# Nanobody variants against a TetR protein from Lactobacillaceae

The nanobody covers a largely helical surface of its target, a Lactobacillaceae protein annotated as "HMG-I and HMG-Y, DNA-binding regulatory protein, TetR". This surface mixes aromatic and very small residues with several lysines, and takes in a loop near the N-terminus. None of these binders has been made or assayed, so all structures and binding outcomes are computed.

Target sequence: MGRKKSFNTDDVLSQIGQIFIKKGYNGTSLDDIVECTGLLRGSLYATFGSKQGMFISALKLSLERSNNQLKWGLLIVAMLEVTSRNKKVYDIVQAWYVEHQNEKIAEKIGLELLKHSGLIE

Starting nanobody: QVQLVESGGGLVQPGGSLRLSCAASGFTFSEYAFNWVRQPPGKGLEWVSAISDDSSEKYYADSVEGRFTIIRDNDKKMVYLQMTSLKTEDTAVYYCARVDYDDPTPYVGFGEPEGQGTQVTVSS

A model of the two together, with the target as the first chain:
């Protein structure tokens, strides 16, 4: 048996990112990810390592590709649920925050949180 | 250069125990999650277990749940697979594999284990 690429990881990470935005980090189960990606549990863990790994990889992709909808949703979920418990996610979000401090970022984060919560459009 | 060296395999009777080791070098160990995968005789690779970079998440295939335990020691740069209640269907070559969160590979369980593997044979 030879090695070959069996799916597009960027497309899968976009799907994973979307379900994390919809359900939050703690609210997303592995079954949710299996359902939305169509991938087996073993494939997900072999590729991404863990639920934490799925989130980290999706967040990094969203920041690298500058996809605003995915980026803001994942940053909000990270700030609310993950940075307090995961050093890697804390470091990623902190580096992003430091880079953007001079852009009225607290107000922008507040607006994005209101959108995420459904209180505004 | 990246190296993963598996060891600890051998011949055991059904019901026996073994502990597999995976010694890692050539990269920042604490940055990676790890898997154990196995290749039974004449079959493809199958996923066995995963552990997150900080050990906070551990996962097992249904066929090994309750019998196998994955452990990592970041200070020693080691991953272990503690196997108990071994069955003849656990006979395989076992490999450890790392996961890069920055560049996850979809090549599940075959073709590119970075080590040579260690043989486990469960036979009466």
């Amino acid at each position: 048996m030879g090695r070959k690429k069996s799916f597009n990881t960027d497309d899968v990470l976009s799907q994973i990112g979307q379900i994390f935005i919809k359900k939050g980090y703690n609210g997303t189960s592995l079954d949710d990810i299996v359902e939305c990606t169509g991938l087996l549990r073993g494939s997900l863990y072999a590729t991404f390592g863990s639920k934490q790994g799925m989130f980290i990889s999706a967040l990094k992709l969203s920041l690298e590709r500058s996809n605003n909808q995915l980026k803001w949703g994942l940053l909000i979920v990270a700030m609310l649920e993950v940075t307090s418990r995961n050093k890697k996610v804390y470091d990623i979000v902190q580096a992003w925050y430091v880079e953007h401090q001079n852009e009225k970022i607290a107000e922008k984060i507040g607006l994005e949180l209101l959108k995420h919560s459904g209180l505004i459009e | 250069q990246v190296q993963l060296v598996e060891s600890g395999g051998g011949l055991v009777q059904p019901g026996g125990s073994l502990r597999l080791s995976c010694a890692a070098s050539g990269f920042t160990f604490s940055e990676y999650a790890f898997n154990w995968v196995r290749q039974p005789p004449g079959k493809g690779l199958e996923w066995v277990s995963a552990i997150s970079d900080d050990s906070s998440e551990k996962y097992y295939a249904d066929s090994v749940e309750g019998r196998f335990t994955i452990i990592r020691d970041n200070d020693k740069k080691m991953v272990y697979l503690q196997m108990t209640s071994l069955k003849t269907e656990d006979t395989a070559v076992y490999y450890c594999a790392r996961v890069d969160y920055d560049d996850p590979t979809p090549y599940v369980g075959f073709g590119e284990p970075e080590g040579q593997g260690t043989q486990v044979t469960v036979s009466s």

Numbering runs sequentially along each chain and follows no antibody scheme. At the start, binder Trp47, Tyr59, Val99 and Pro104 cover the target stretch from Gly42 to Ser50. Binder Asp53 and Asp102 form salt bridges with target Lys88 and Lys60, respectively. Each step modifies the running best, initially this design, and is compared with it.

## 1. S52L and F110S

With S52L and F110S, the nanobody is predicted to bind much more weakly. Beforehand, binder Ser52 only grazes target Ser50 and Gln52, as binder Phe110 does target Arg3 and Lys4. The variant has no reliable pose, so contacts cannot explain the loss or assign it to either replacement.

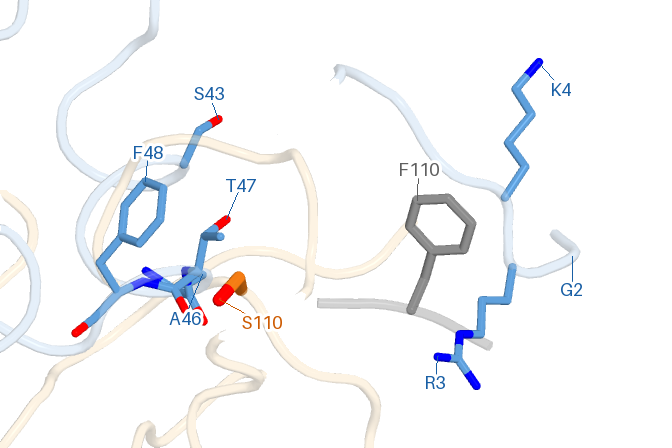
F110S laid onto the earlier pose near target Arg3, Lys4 and Ala46, with the old side chain gray, the new one orange and target residues blue. Each close-up shows one of several predicted models, with close polar atoms joined by dashes; the discussion ignores those that don't recur across predictions.

## 2. Y107S and V108I

Combining Y107S and V108I leaves predicted binding about the same. Binder Tyr107 lies against target Lys4 and Lys5, whereas serine makes little contact. Binder Val108 has no steady partner, but isoleucine reaches target Phe7, Thr9, Val12, Leu39 and Phe48 in a shifted pose. Gains and losses may cancel, and the starting design remains the running best.

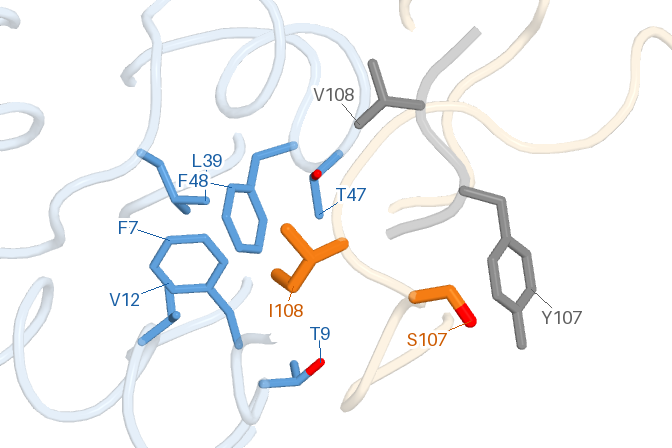
V108I and Y107S near target Phe7, Thr9, Val12 and Phe48, with the old binder laid onto the new pose.

## 3. Y59I and F110L

The variant carrying Y59I and F110L is predicted to bind more tightly and becomes the running best. At binder position 59, isoleucine keeps the packing against target Tyr45 but gives up the tyrosine's contact with target Ser50 and its hydrogen bond to the Lys51 backbone. Binder Glu57 gains a hydrogen bond to target Ser50, and the light contact at binder position 110 moves to target Ala46. The smaller side chains may let the nanobody settle differently, though neither can be credited alone.

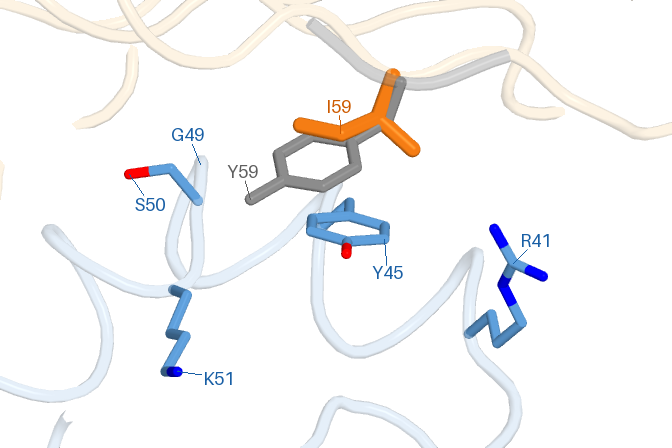
Y59I beside target Arg41, Tyr45, Ser50 and Lys51.

## 4. D102Y

D102Y gives a design that is predicted to bind more tightly, and it is carried forward. The aspartate's salt bridge to target Lys60 gives way to tyrosine packing against target Ile56, Lys60, Lys88 and Ile92. Two isoleucines and the hydrocarbon stems of two lysines plausibly suit a ring better than a small charged group. Elsewhere, binder Ala33 and Ala50 gain contacts with target Gly49 and Tyr45, while binder Asn35 and Trp47 lose theirs with target Ala46.

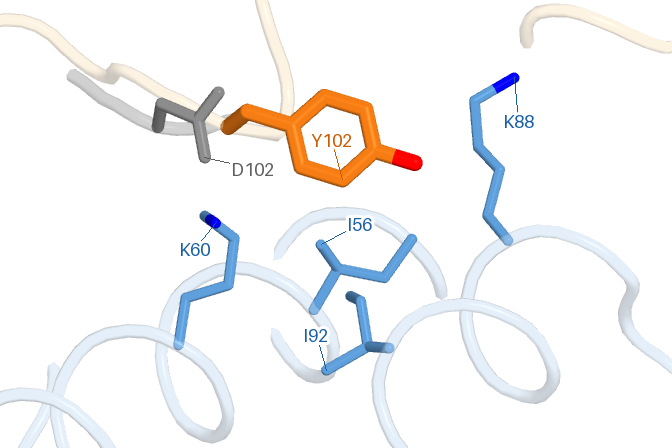
D102Y among target Ile56, Lys60, Lys88 and Ile92.

## 5. A33V

After A33V, the nanobody is predicted to bind much more weakly. Binder Ala33 rests on target Gly49, and the valine variant yields no dependable pose. Glycine allows a very close approach, which probably leaves no room for two extra methyl groups.

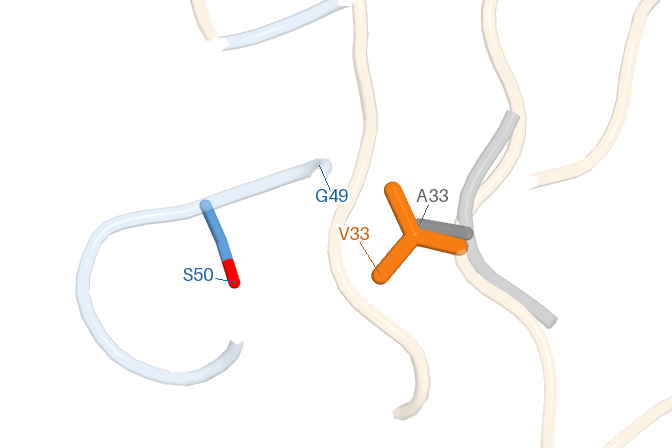
A33V next to target Gly49 and Ser50.

## 6. V108L

The V108L variant is predicted to bind far more weakly. In the running best, unlike the start, binder Val108 nestles among target Phe7, Thr9, Val12, Leu39, Ser43, Thr47 and Phe48, and its backbone hydrogen-bonds to Phe7 and Thr9. Leucine contacts only target Asn8, Thr9 and Thr47, and binder Pro106 loses its backbone bond to Thr9. The longer side chain seems to fit this largely hydrophobic patch poorly.

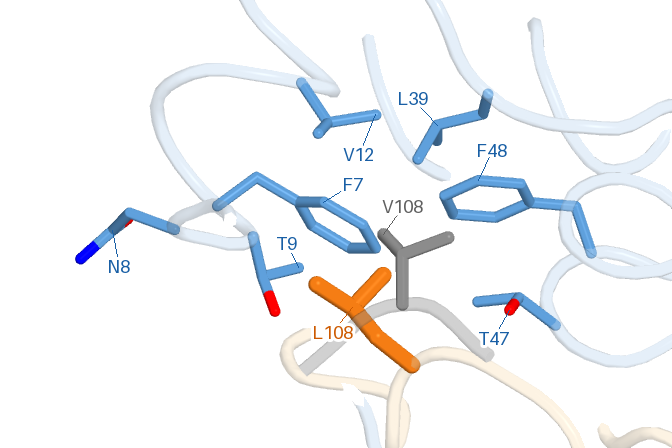
V108L with target Phe7, Thr9, Val12, Leu39 and Phe48.

## 7. Y102E and V108L

Together, Y102E and V108L produce a nanobody predicted to bind more weakly. Binder Glu102 forms a salt bridge with target Lys60 but lacks the tyrosine's packing on target Ile56, Lys88 and Ile92. Binder Leu108 keeps none of the valine's steady contacts. The contacts do not explain why this pair costs less than V108L alone.

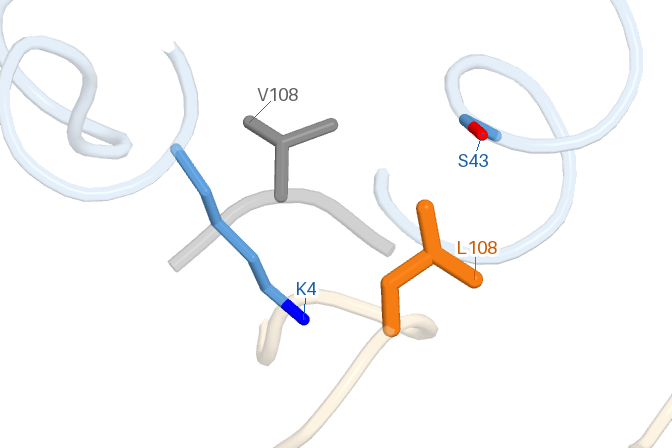
V108L near target Lys4 and Ser43, with the old binder laid onto the new pose.

## 8. D53E and I59W

When D53E accompanies I59W, the design is predicted to bind much more weakly. In the running best, binder Asp53 hydrogen-bonds to target Gln52 and pairs with target Lys88, while binder Ile59 lies against target Arg41 and Tyr45. The variant cannot be placed with confidence. Either the longer acid or the bulky indole could disturb the fit.

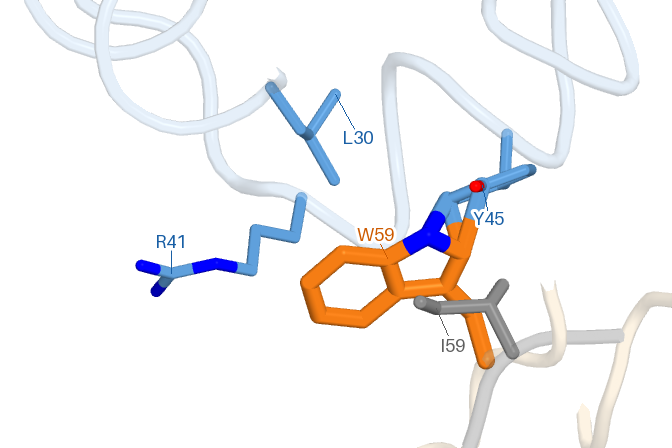
I59W near target Leu30, Arg41 and Tyr45.

## 9. S52I

With S52I, the nanobody is predicted to bind far more weakly. Serine only brushes target Ser50 and Gln52. Isoleucine packs against Ser50, but binder Ala33, Asn35 and Glu57 lose contacts with target Gly49, Tyr45 and Ser50, respectively. Bulk here may push the neighbors out of place, which would also fit the leucine variant in step 1.

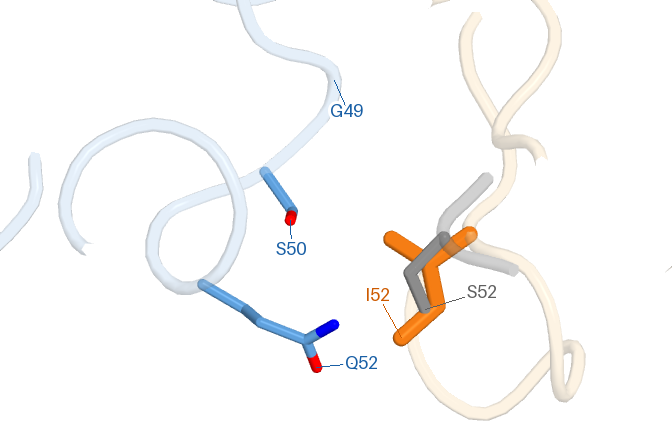
S52I beside target Gly49, Ser50 and Gln52.

## 10. L110G

L110G yields a variant predicted to bind more weakly. Binder Leu110 by now packs against target Ala46, which glycine scarcely reaches, and binder residues 104 to 106 lose contacts with target Thr9. The leucine may help hold this part of the long CDR3 loop in position.

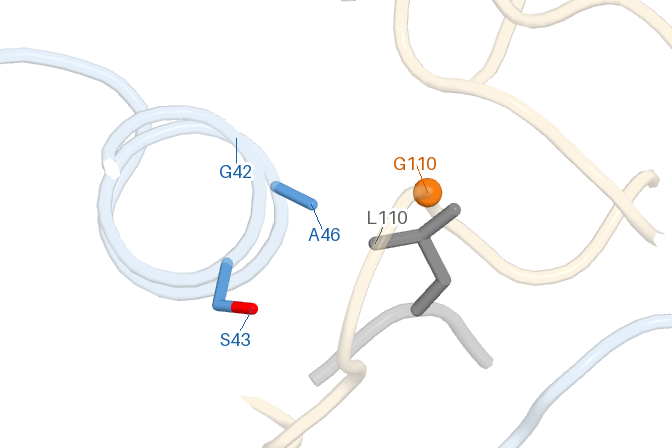
L110G near target Gly42, Ser43 and Ala46.

## 11. G109D

The design with G109D is predicted to bind more weakly. The backbone of binder Gly109 hydrogen-bonds to target Thr47, whereas aspartate instead touches target Ser6. Binder Pro104 also moves from target Thr9 to Thr47. Glycine's small size and backbone freedom may be what permits the original bond.

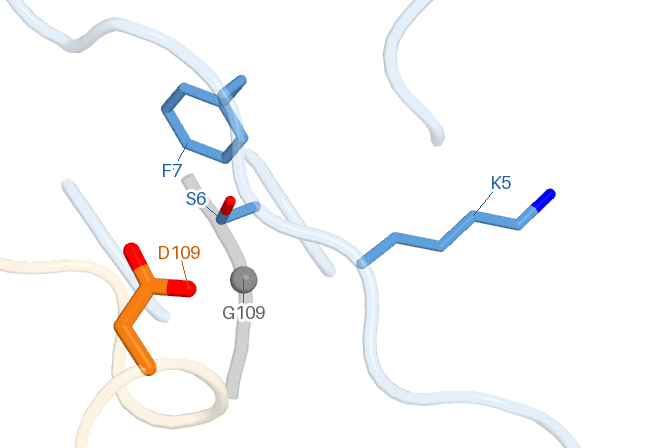
G109D near target Lys5, Ser6 and Phe7, with the old binder laid onto the new pose.

## 12. D53S

Carrying D53S, the nanobody is predicted to bind more weakly. The aspartate's hydrogen bond to target Gln52 and salt bridge to target Lys88 both disappear, and serine finds no lasting partner. This single replacement suggests that the acid's polar contacts contribute to the interface.

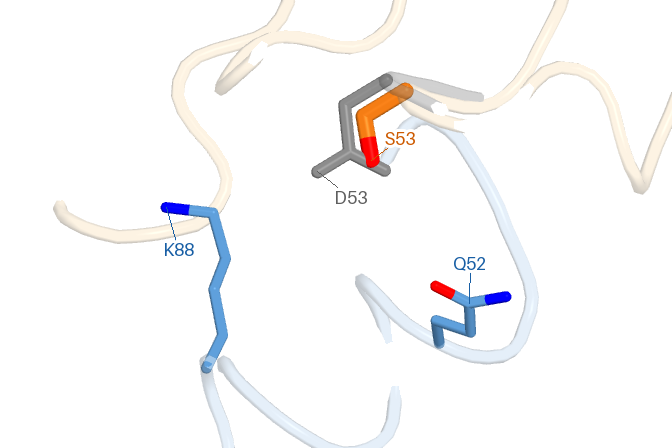
D53S with target Gln52 and Lys88.

## 13. E31I and P104A

Pairing E31I with P104A gives a design predicted to bind much more weakly. Binder Glu31 makes only glancing contact with target Lys88, while binder Pro104 sits against target Thr9 and Phe48. Losing the proline could loosen CDR3, but with two replacements and no trustworthy pose, the cause is unresolved.

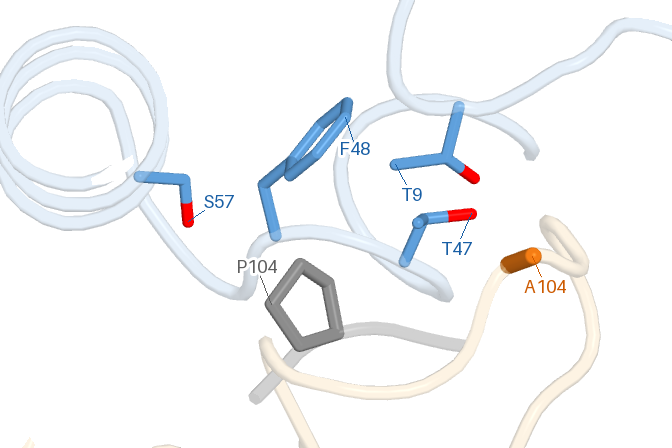
P104A laid onto the earlier pose near target Thr9, Thr47, Phe48 and Ser57.

## 14. V99K and Y102F

The variant with V99K and Y102F is predicted to bind far more weakly. Binder Phe102 keeps the tyrosine's packing partners. Binder Lys99 retains the valine's contacts with target Phe48 and Gly49 and adds a hydrogen bond to the target Thr47 backbone. However, binder Asn35 and Tyr101 lose hydrogen bonds to target Tyr45 and Ser57. Crowding a charge against a nonpolar surface is a plausible cause, although the lost tyrosine hydroxyl may also matter.

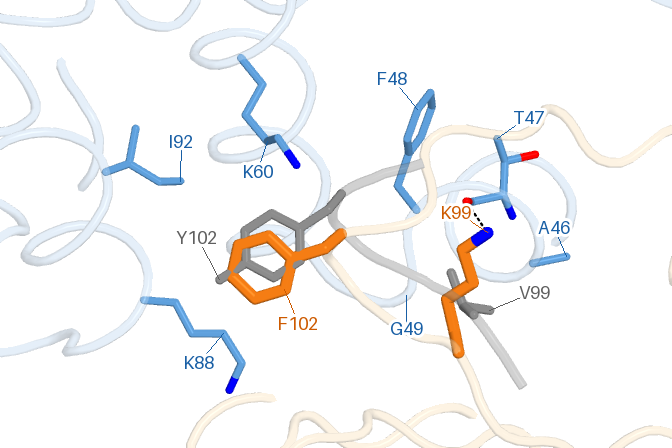
V99K and Y102F with target Thr47, Phe48, Gly49, Lys60, Lys88 and Ile92.

## 15. E57Y

Following E57Y, the nanobody is predicted to bind much more weakly. Binder Glu57 lies against target Tyr45 and Ser50 and hydrogen-bonds to Tyr45 and the target Lys51 backbone. No convincing pose emerges for the variant. A bulky ring presumably cannot reproduce the bonds that the carboxylate accepts.

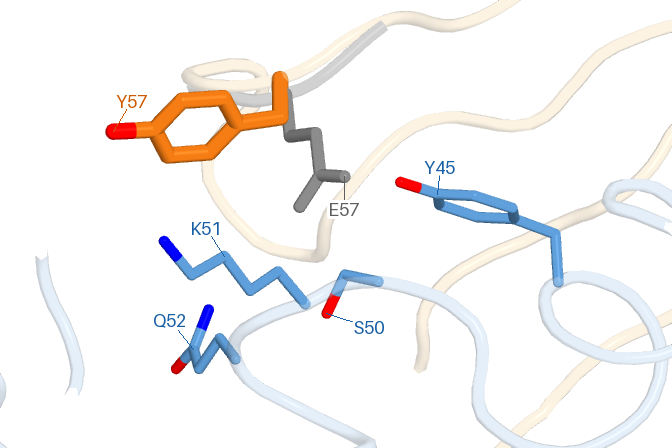
E57Y laid onto the earlier pose beside target Tyr45, Ser50, Lys51 and Gln52.

## 16. T105P

With T105P, the design is predicted to bind more tightly and becomes the running best. Proline keeps the threonine's backbone hydrogen bond to target Thr9 and adds packing against target Thr47, although binder Val108 loses its own backbone bond to Thr9. The added contact and a stiffer loop may both help.

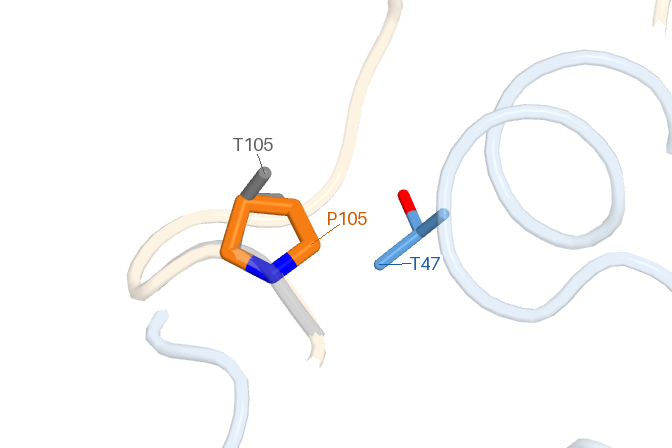
T105P beside target Thr47.

## The best design and what the target favors

The best design overall carries Y59I, D102Y, T105P and F110L. It is predicted to bind much more tightly than the start, and its interface is modeled with confidence.

Final nanobody: QVQLVESGGGLVQPGGSLRLSCAASGFTFSEYAFNWVRQPPGKGLEWVSAISDDSSEKIYADSVEGRFTIIRDNDKKMVYLQMTSLKTEDTAVYYCARVDYYDPPPYVGLGEPEGQGTQVTVSS

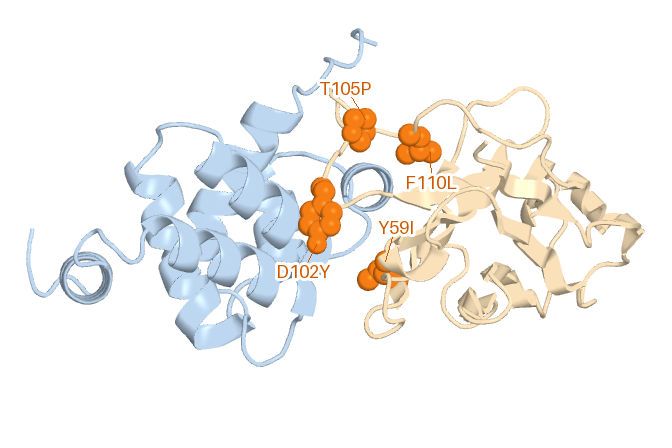
The whole final complex, with the target pale blue, the binder pale orange and side chains that differ from the start as orange spheres.

The predictions favor a CDR3 that follows the target closely. Binder Val108 fills the patch around target Val12, Leu39 and Phe48, while binder prolines 104 to 106 run along target Thr9. Binder Val99 and Tyr101 cover target Phe48 and Gly49. At binder position 102, tyrosine against target Ile56 and Ile92 is preferred to an acid paired with target Lys60. The loop does best with glycine at 109 and a hydrophobic side chain such as leucine at 110.

Outside CDR3, the predictions favor acids at binder positions 53 and 57, facing target Lys88 and Tyr45, and accommodate isoleucine at 59. They argue against added bulk at binder Ala33 and Ser52, leucine at 108 and tyrosine at 57. Lysine at 99, tryptophan at 59 and alanine at 104 also look unfavorable in the binder, although each appears only alongside another replacement.